The binder covered a mostly β-stranded face of the target, an aminomethyltransferase C-terminal domain-containing protein from Actinomycetota. One binder strand paired with an exposed target strand, while a helix lay across the neighbouring side chains.

Target sequence: MVACQPDNGSVVPEEAAQILRSGTTEIVGRVTSSRMSPTLNRSICLAQVTKEFAAPGTSLEVLLVSGERITATVQEHHAHFDPEGVRLRG

Starting binder: SLKKRRYTVTLTFGKSLLSPEERRILSENDGKEVPPDILKELPDVKLMFEMFMKSKGLTLYEIIRIKIEKLSKNAWRVIFIVDVWQN

The predicted pose of the binder on its target:
């Protein structure tokens, strides 16, 4: 899961928006959540993408509901969820 | 029935995902464990955590404590100790 910012920060893609290989109809990922950051004054997304597209600086094409393709840039972000979490006994 | 499990959620932030004030606050707390109240001063960290938990389908949770580490001039790690209730 990567963080990405639409290059036009006023655009907030829908959750589940498809991510396509540039210039093709090949699906390489999907937006998993999308919000406007009022502090940064721009949109930010989380997405699942194939490993080829996960490096910071990578340009993604996000397909909007309108049919428009917009560009987003993968950010320096890393998320880890530890499934080995300790169960508390109550 | 719901079961409570404790998880560690680790988020690493590059400079572009944080305001200048947030970068300062995180740097000042490098190496510290702090109560979750610090998220009132870290709106983008809070936002990203909420977005991540939603992406995992985890809605019933409590943040217990937060540990902050400065990785470099331009990168910070925020470690959440979280209790999660799930079936």
């Amino acid at each position: 899961m990567v963080a990405c910012q639409p290059d036009n920060g006023s655009v907030v893609p829908e959750e589940a928006a498809q991510i396509l290989r540039s210039g093709t109809t090949e699906i390489v990922g999907r937006v998993t959540s999308s919000r406007m950051s009022p502090t940064l004054n721009r949109s930010i997304c989380l997405a699942q993408v194939t490993k080829e597209f996960a490096a910071p600086g990578t340009s993604l094409e996000v397909l909007l509901v309108s049919g428009e393709r917009i560009t987003a840039t993968v950010q320096e972000h890393h998320a880890h969820f530890d499934p080995e979490g300790v169960r508390l006994r109550g | 029935s719901l079961k409570k499990r404790r998880y560690t959620v680790t988020l690493t932030f590059g400079k572009s995902l944080l305001s200048p004030e947030e970068r300062r606050i995180l740097s000042e707390n490098d190496g510290k464990e702090v109560p979750p109240d610090i998220l009132k001063e870290l709106p983008d960290v809070k936002l990203m955590f909420e977005m991540f938990m939603k992406s995992k389908g985890l809605t019933l949770y409590e943040i217990i404590r937060i540990k902050i580490e400065k990785l470099s001039k331009n990168a910070w790690r925020v470690i959440f100790i979280v209790d999660v209730w799930q079936n």

All structures and outcomes here came from computational prediction, and none was measured.

At the start, the binder's second strand made backbone hydrogen bonds along the target from Glu76 to Asp82. Its third helix, bearing Met48, Met51 and Phe52, covered target residues including Ile44, Leu46 and Phe81. Each trial introduced mutations into the incumbent, the best binder up to that point.

## Trial 1: positions 6 and 14

R6K with G14A ranked lower than the starting design. Lys6 only grazed target Glu84, where arginine had held no steady contact. Ala14 lost the backbone hydrogen bond that glycine had made to target Glu76, so the added methyl group may have disturbed the end of the strand pairing.

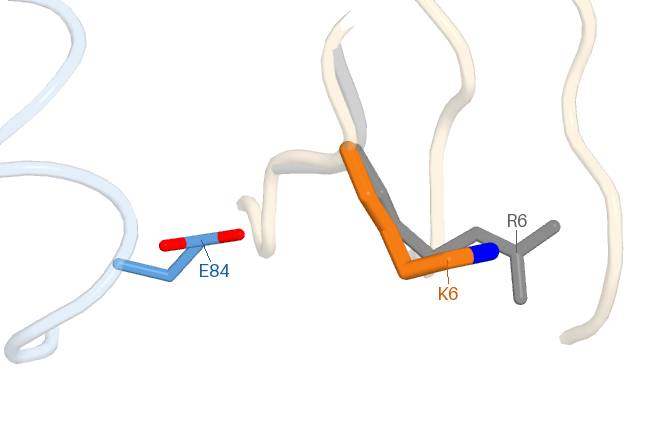
R6K near target Glu84, with the old binder laid onto the new pose, the old side chain gray, the new one orange and the target blue. Dashes in these pictures mark polar contacts in a single prediction; the text counts only contacts that most of the models share.

## Trial 2: positions 4, 18 and 51

K4F, L18V and M51V together ranked far lower, and no reliable complex emerged. Binder Lys4 and Leu18 had contributed little direct contact, but Met51 had lain across target Ser33 to Arg35 and Ile44 to Leu46. A short, branched valine probably could not span that patch, although its effect was not isolated.

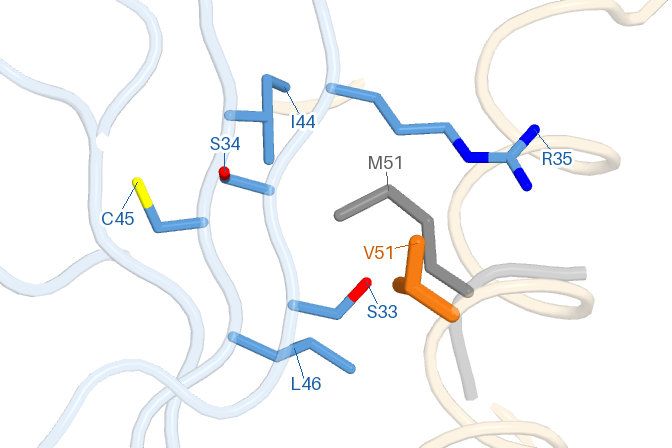
M51V beside target Ser33, Ser34, Arg35, Ile44, Cys45 and Leu46.

## Trial 3: positions 18 and 44

L18F plus D44K was expected to hurt badly, leaving the binder's placement uncertain. Binder Asp44 had hydrogen-bonded to target Ser37 and rested against Leu40, which the binder's Leu18 also brushed. A long cation or a bulky ring might each have crowded that corner.

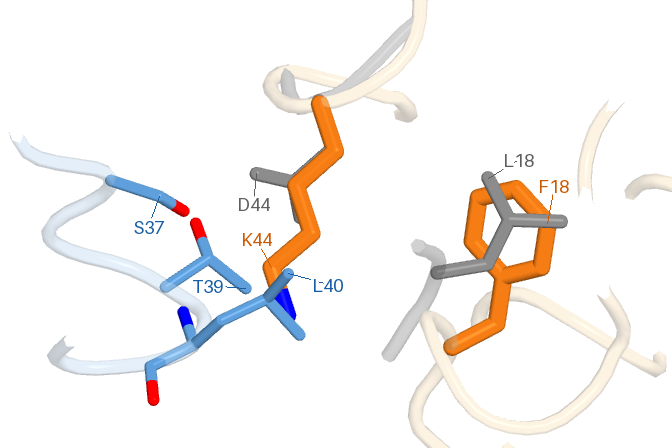
D44K and L18F near target Ser37, Thr39 and Leu40, with the variant laid onto the earlier pose.

## Trial 4: positions 16 and 52

S16A and F52Y left the ranking essentially unchanged. Ala16 kept the backbone hydrogen bond to target Gln5 but lacked serine's bond to Gln75. Tyr52 retained phenylalanine's contacts with target Met1, Ala79 and Phe81 and added Leu46. A loss and a gain may have cancelled, and neither mutation was kept from this trial.

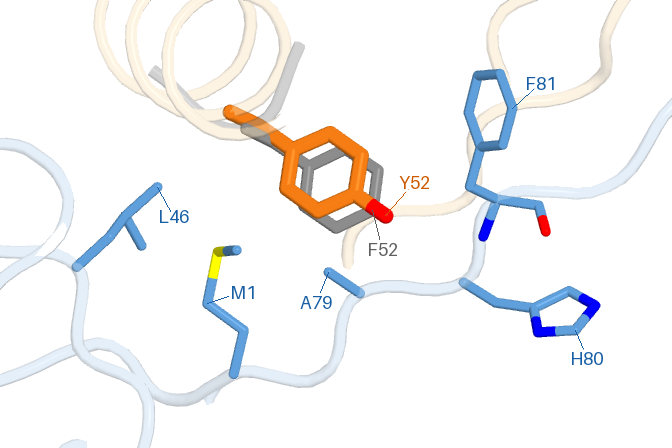
F52Y among target Met1, Leu46, Ala79, His80 and Phe81.

## Trial 5: positions 12 and 52

Pairing T12S with F52Y ranked higher, and both entered the incumbent. Ser12 preserved the bonds to target His77 and His78, trading threonine's packing against His78 for a further hydrogen bond to its backbone. Tyr52 again reached target Leu46. Firmer strand pairing and fuller packing could both have contributed.

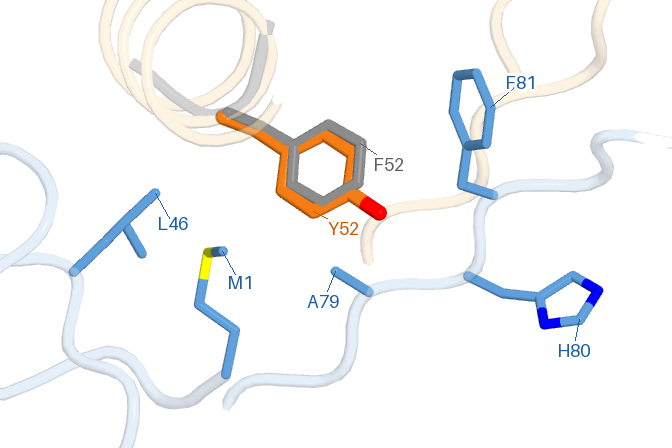
F52Y with target Met1, Leu46, Ala79, His80 and Phe81.

## Trial 6: positions 4, 47 and 83

The combination of K4Q, L47V and D83T was expected to hurt. Binder positions 4 and 83 stayed clear of the target. Val47 kept target Arg35 but exchanged Ser37 for Pro38. Binder Glu50 gained a salt bridge to Arg35, while Asp44 and Lys56 left target Leu40 and Phe81 respectively, suggesting that the helix had settled less favorably.

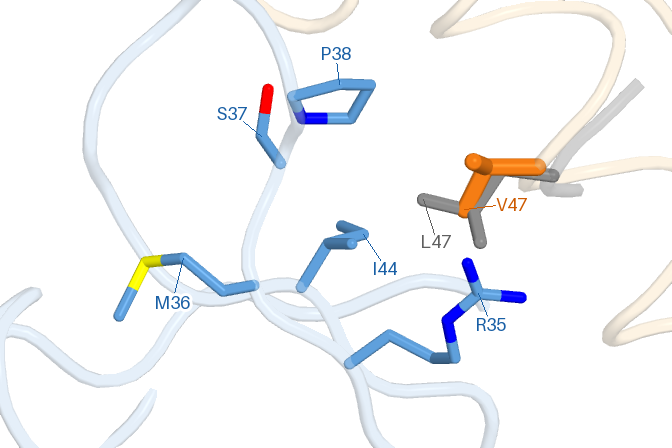
L47V beside target Arg35, Met36, Ser37, Pro38 and Ile44.

## Trial 7: positions 6 and 44

R6W with D44V ranked level with the incumbent and was set aside. Trp6 gained packing and a backbone hydrogen bond at target Glu84. Val44 replaced aspartate's hydrogen bonds to target Ser37 and Thr39 with packing on Thr39, still touching Leu40. With other contacts also coming and going, the acid appeared dispensable, at least alongside Trp6.

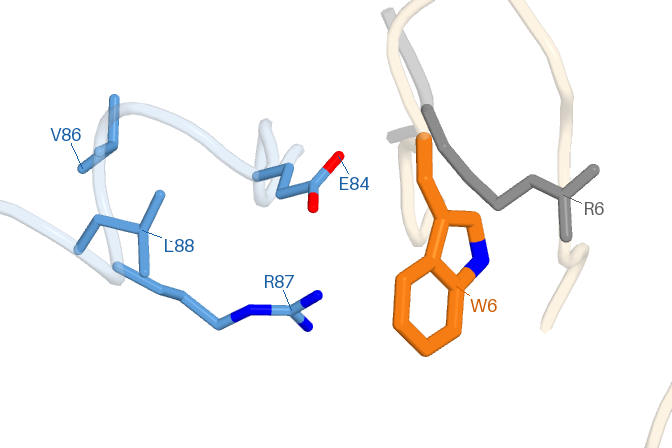
R6W near target Glu84, Val86, Arg87 and Leu88.

## Trial 8: positions 17 and 18

L17V and L18F dropped the design far down the ranking, with no dependable binding pose. Binder Leu17 had nestled against target Ile44, Gln75 and His77, and valine may have been too short to do so. However, L18F had also been present when the pose dissolved in trial 3, so either could have been responsible.

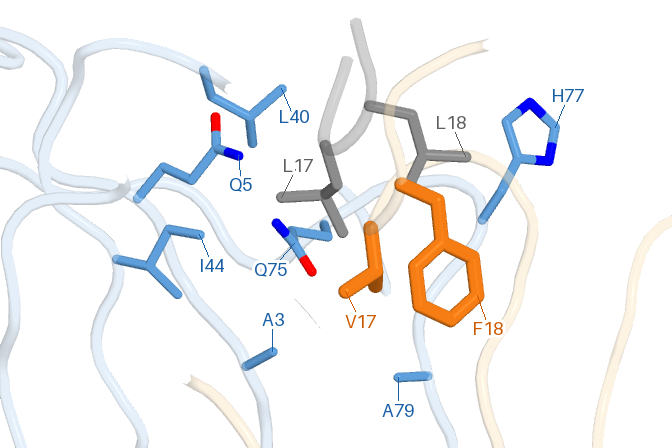
L17V and L18F with target Ala3, Gln5, Leu40, Ile44, Gln75, His77 and Ala79.

## Trial 9: positions 7, 73 and 75

Y7P, K73E and A75R were together expected to help, and all were carried forward. Pro7 kept tyrosine's contacts with target Phe81 and Pro83, and binder Thr8 now reached Gly85. The binder's Glu73 made no steady contact and its Arg75 barely met target Glu76. Proline may have stiffened the approach to the pairing strand, but the contacts hardly explained the gain, particularly as binder Met48 and Tyr52 both lost target Leu46.

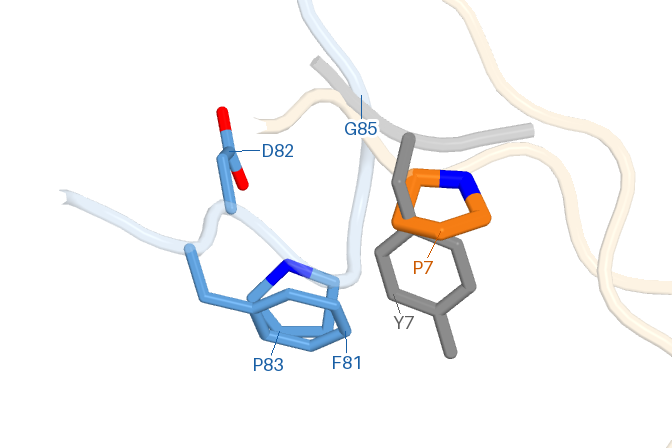
Y7P beside target Phe81, Asp82, Pro83 and Gly85.

## Trial 10: positions 17 and 56

L17P with K56Q ranked far below the incumbent and yielded no trustworthy complex. Proline would shorten the side chain that had met target Ile44, Gln75 and His77, while also constraining the loop. Binder Lys56 had leaned on target Phe81, so its replacement may have added to the cost.

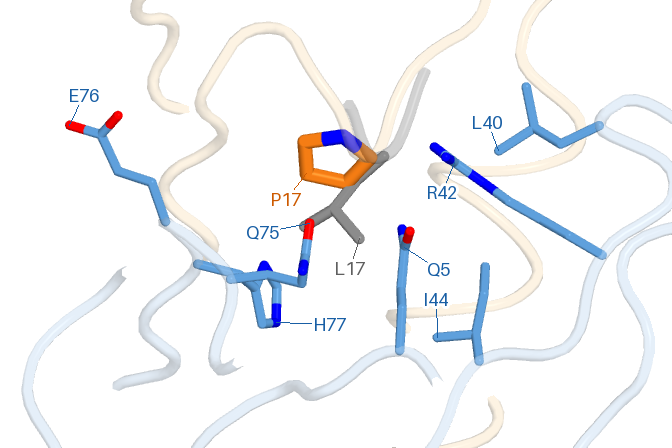
L17P near target Gln5, Leu40, Arg42, Ile44, Gln75, Glu76 and His77.

## Trial 11: positions 7 and 51

P7Y and M51H were expected to hurt severely, and the model could not place the binder with confidence. Tyrosine at position 7 had been compatible with docking in earlier designs, which pointed toward His51. A rigid, polar ring probably suited the patch around target Cys45 and Leu46 less well than flexible methionine.

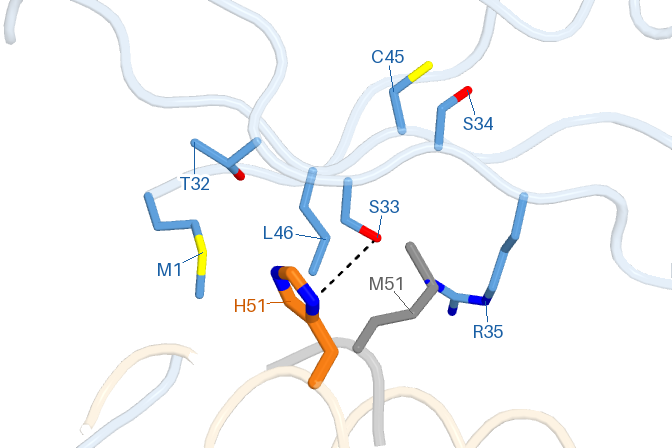
M51H among target Met1, Thr32, Ser33, Ser34, Arg35, Cys45 and Leu46.

## Trial 12: positions 13 and 67

A lower ranking followed F13K with K67L. Binder position 13 only skimmed target Glu76 and His77 with either side chain, and position 67 made no steady contact. Yet the adjacent Ser12 lost hydrogen bonds to target His77 and His78, hinting that the mutations had unsettled the strand indirectly.

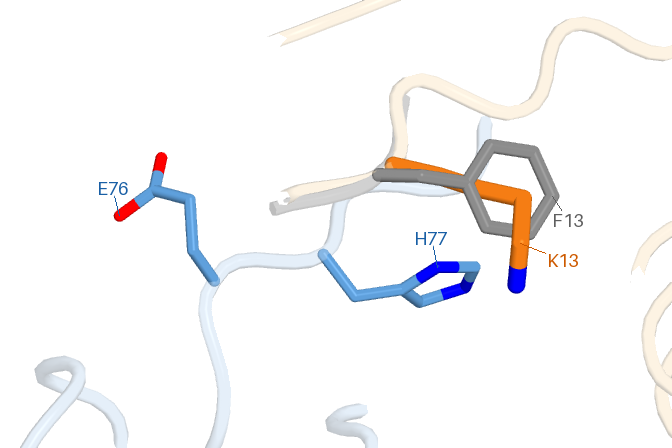
F13K next to target Glu76 and His77.

## Trial 13: positions 11, 18 and 79

L11Y, L18K and I79T ranked much lower. Tyr11 still touched target His77 and Ala79, Lys18 still grazed Leu40, and Thr79 gave up a faint contact with Leu88. More tellingly, binder Ser12 lost hydrogen bonds and Leu17 left target Ile44. The larger ring may have wedged the strand outward, or the polar replacements may have disturbed the binder's own packing.

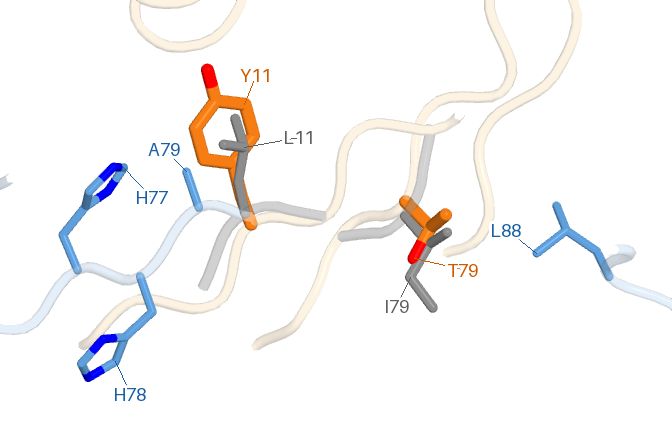
L11Y and I79T with target His77, His78, Ala79 and Leu88.

## Trial 14: positions 16 and 51

S16A combined with M51I was expected to hurt greatly. Ala16 again lost the bond to target Gln75. Ile51 held target Arg35 and Leu46 but relinquished Ser33, Ser34, Ile44 and Cys45. Since S16A had been tolerated in trial 4, isoleucine was the likelier cause, with hydrophobicity apparently no substitute for methionine's reach.

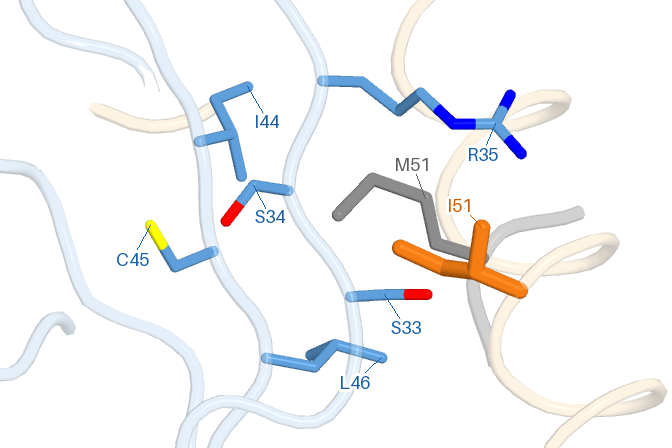
M51I facing target Ser33, Ser34, Arg35, Ile44, Cys45 and Leu46.

## Trial 15: positions 35 and 54

P35D with K54E ranked higher and became the incumbent. Binder position 35 made no steady contact before or after. Lys54 had formed a salt bridge with target Glu15 while sitting close to the positive Arg35. Glu54 reversed this arrangement, bridging to Arg35 and hydrogen-bonding to Ser33 at the price of lying near Glu15. That exchange was the most plausible source of the gain.

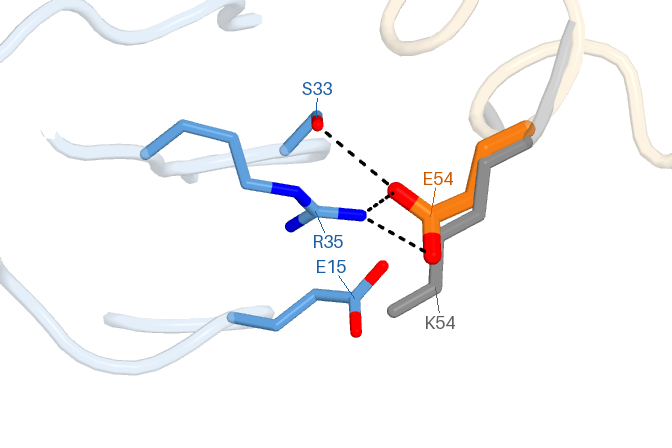
K54E with target Glu15, Ser33 and Arg35.

## Trial 16: positions 7 and 48

P7Y and M48Y ranked far lower. This time Tyr7 held neither target Phe81 nor Pro83. Tyr48 kept target Ile44 but swapped His77 for Leu46, and binder Met51 slipped off Ser34. The ring may have displaced the helix, though the loosened loop could also account for the decline.

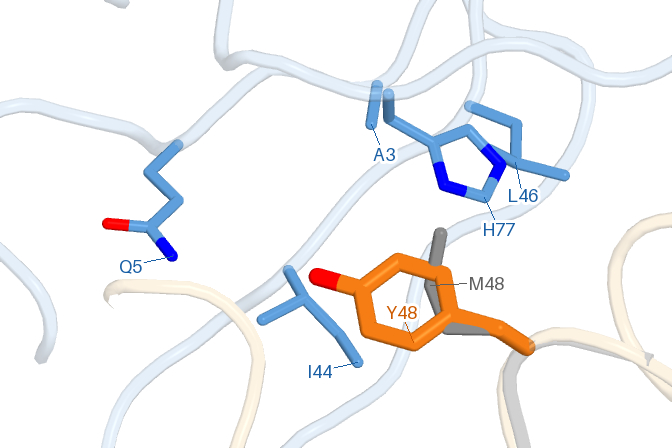
M48Y among target Ala3, Gln5, Ile44, Leu46 and His77.

## Trial 17: positions 7, 10 and 54

Together, P7K, T10S and E54K were expected to hurt substantially. Lys7 retained target Phe81 but lost Pro83, while Ser10 preserved the backbone pairing with His80. Lys54 again bridged to target Glu15 and sat near Arg35, and binder Lys56 came off Phe81. The result fitted a preference for glutamate at position 54 without isolating it.

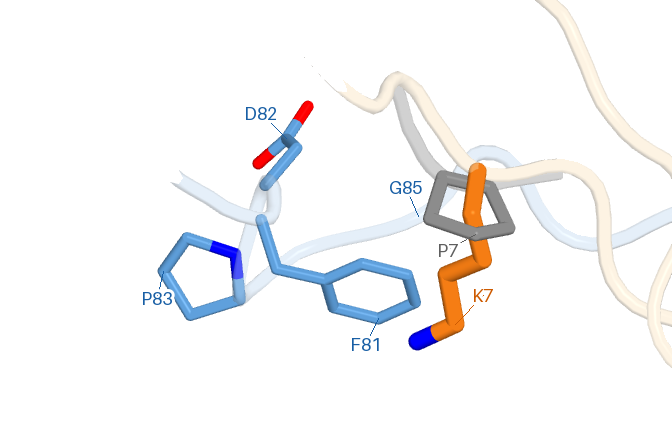
P7K beside target Phe81, Asp82, Pro83 and Gly85.

## Trial 18: positions 43 and 48

P43Q with M48Q fell well down the ranking, a large setback. Binder Pro43 had rested on target Thr39, and Met48 against Ile44 and His77. Both glutamines made only glancing contacts. Glutamine approaches methionine in length, so its polar amide probably fitted poorly among the target's Ile44 and Leu46.

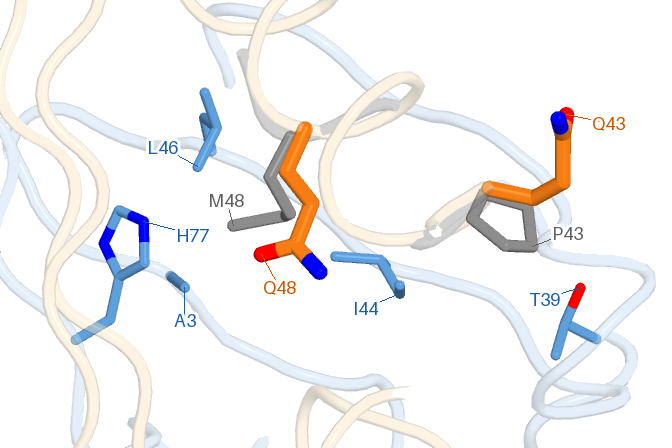
M48Q and P43Q near target Ala3, Thr39, Ile44, Leu46 and His77.

## Trial 19: positions 7 and 17

P7I and L17I ranked lower. Ile7 kept proline's contacts with target Phe81 and Pro83, but Ile17 lost Ile44 while retaining Gln75 and His77. Binder Val9 also left target Phe81, and new contacts with His77 and His80 did not compensate. Branching close to the backbone may have limited the reach of position 17.

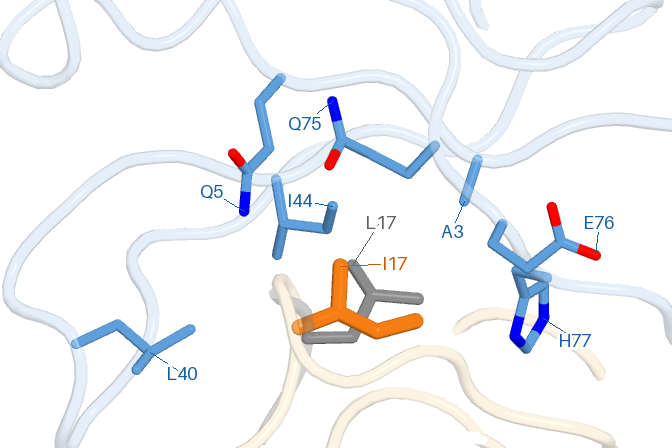
L17I with target Ala3, Gln5, Leu40, Ile44, Gln75, Glu76 and His77.

## The final design

The best design came from trial 15 and carried Y7P, T12S, P35D, F52Y, K54E, K73E and A75R. It ranked far higher than the start, with a confidently predicted interface.

Final binder: SLKKRRPTVTLSFGKSLLSPEERRILSENDGKEVDPDILKELPDVKLMFEMYMESKGLTLYEIIRIKIEKLSENRWRVIFIVDVWQN

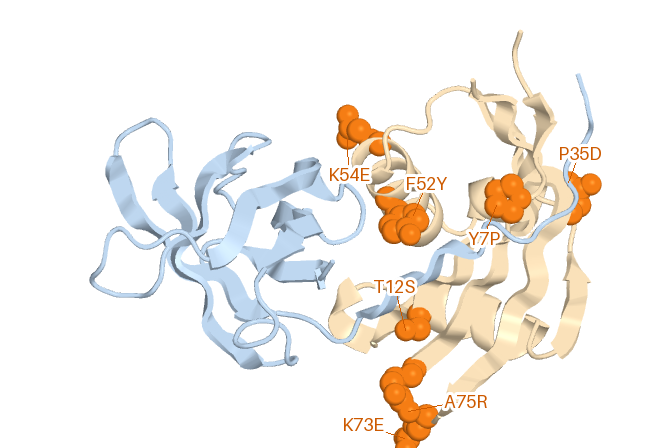
The final complex, with the target pale blue, the binder pale orange and side chains differing from the start as orange spheres.

## What the target wanted

The predictions favored intact strand pairing from binder Thr8, Thr10, Ser12 and Gly14 to target Asp82, His80, His78 and Glu76. They favored compact proline at position 7 against target Phe81 and Pro83, and leucines at 11 and 17 beside His77, with Leu17 also reaching Ile44.

On the helix, they favored flexible, nonpolar methionines at 48 and 51 over the target's Ile44 region, tyrosine at 52 against Met1, Ala79 and Phe81, and leucine at 47 and glutamate at 54 beside Arg35. Binder positions 6, 16 and 44 appeared more forgiving.

The predictions disfavored designs with β-branched residues at 17, 47 or 51, proline at 17, rings at 11, 48 or 51, glutamine at 48, or replacements for Phe13, Gly14 or Leu18. Because mutations always arrived in combination, each of these preferences remained an inference.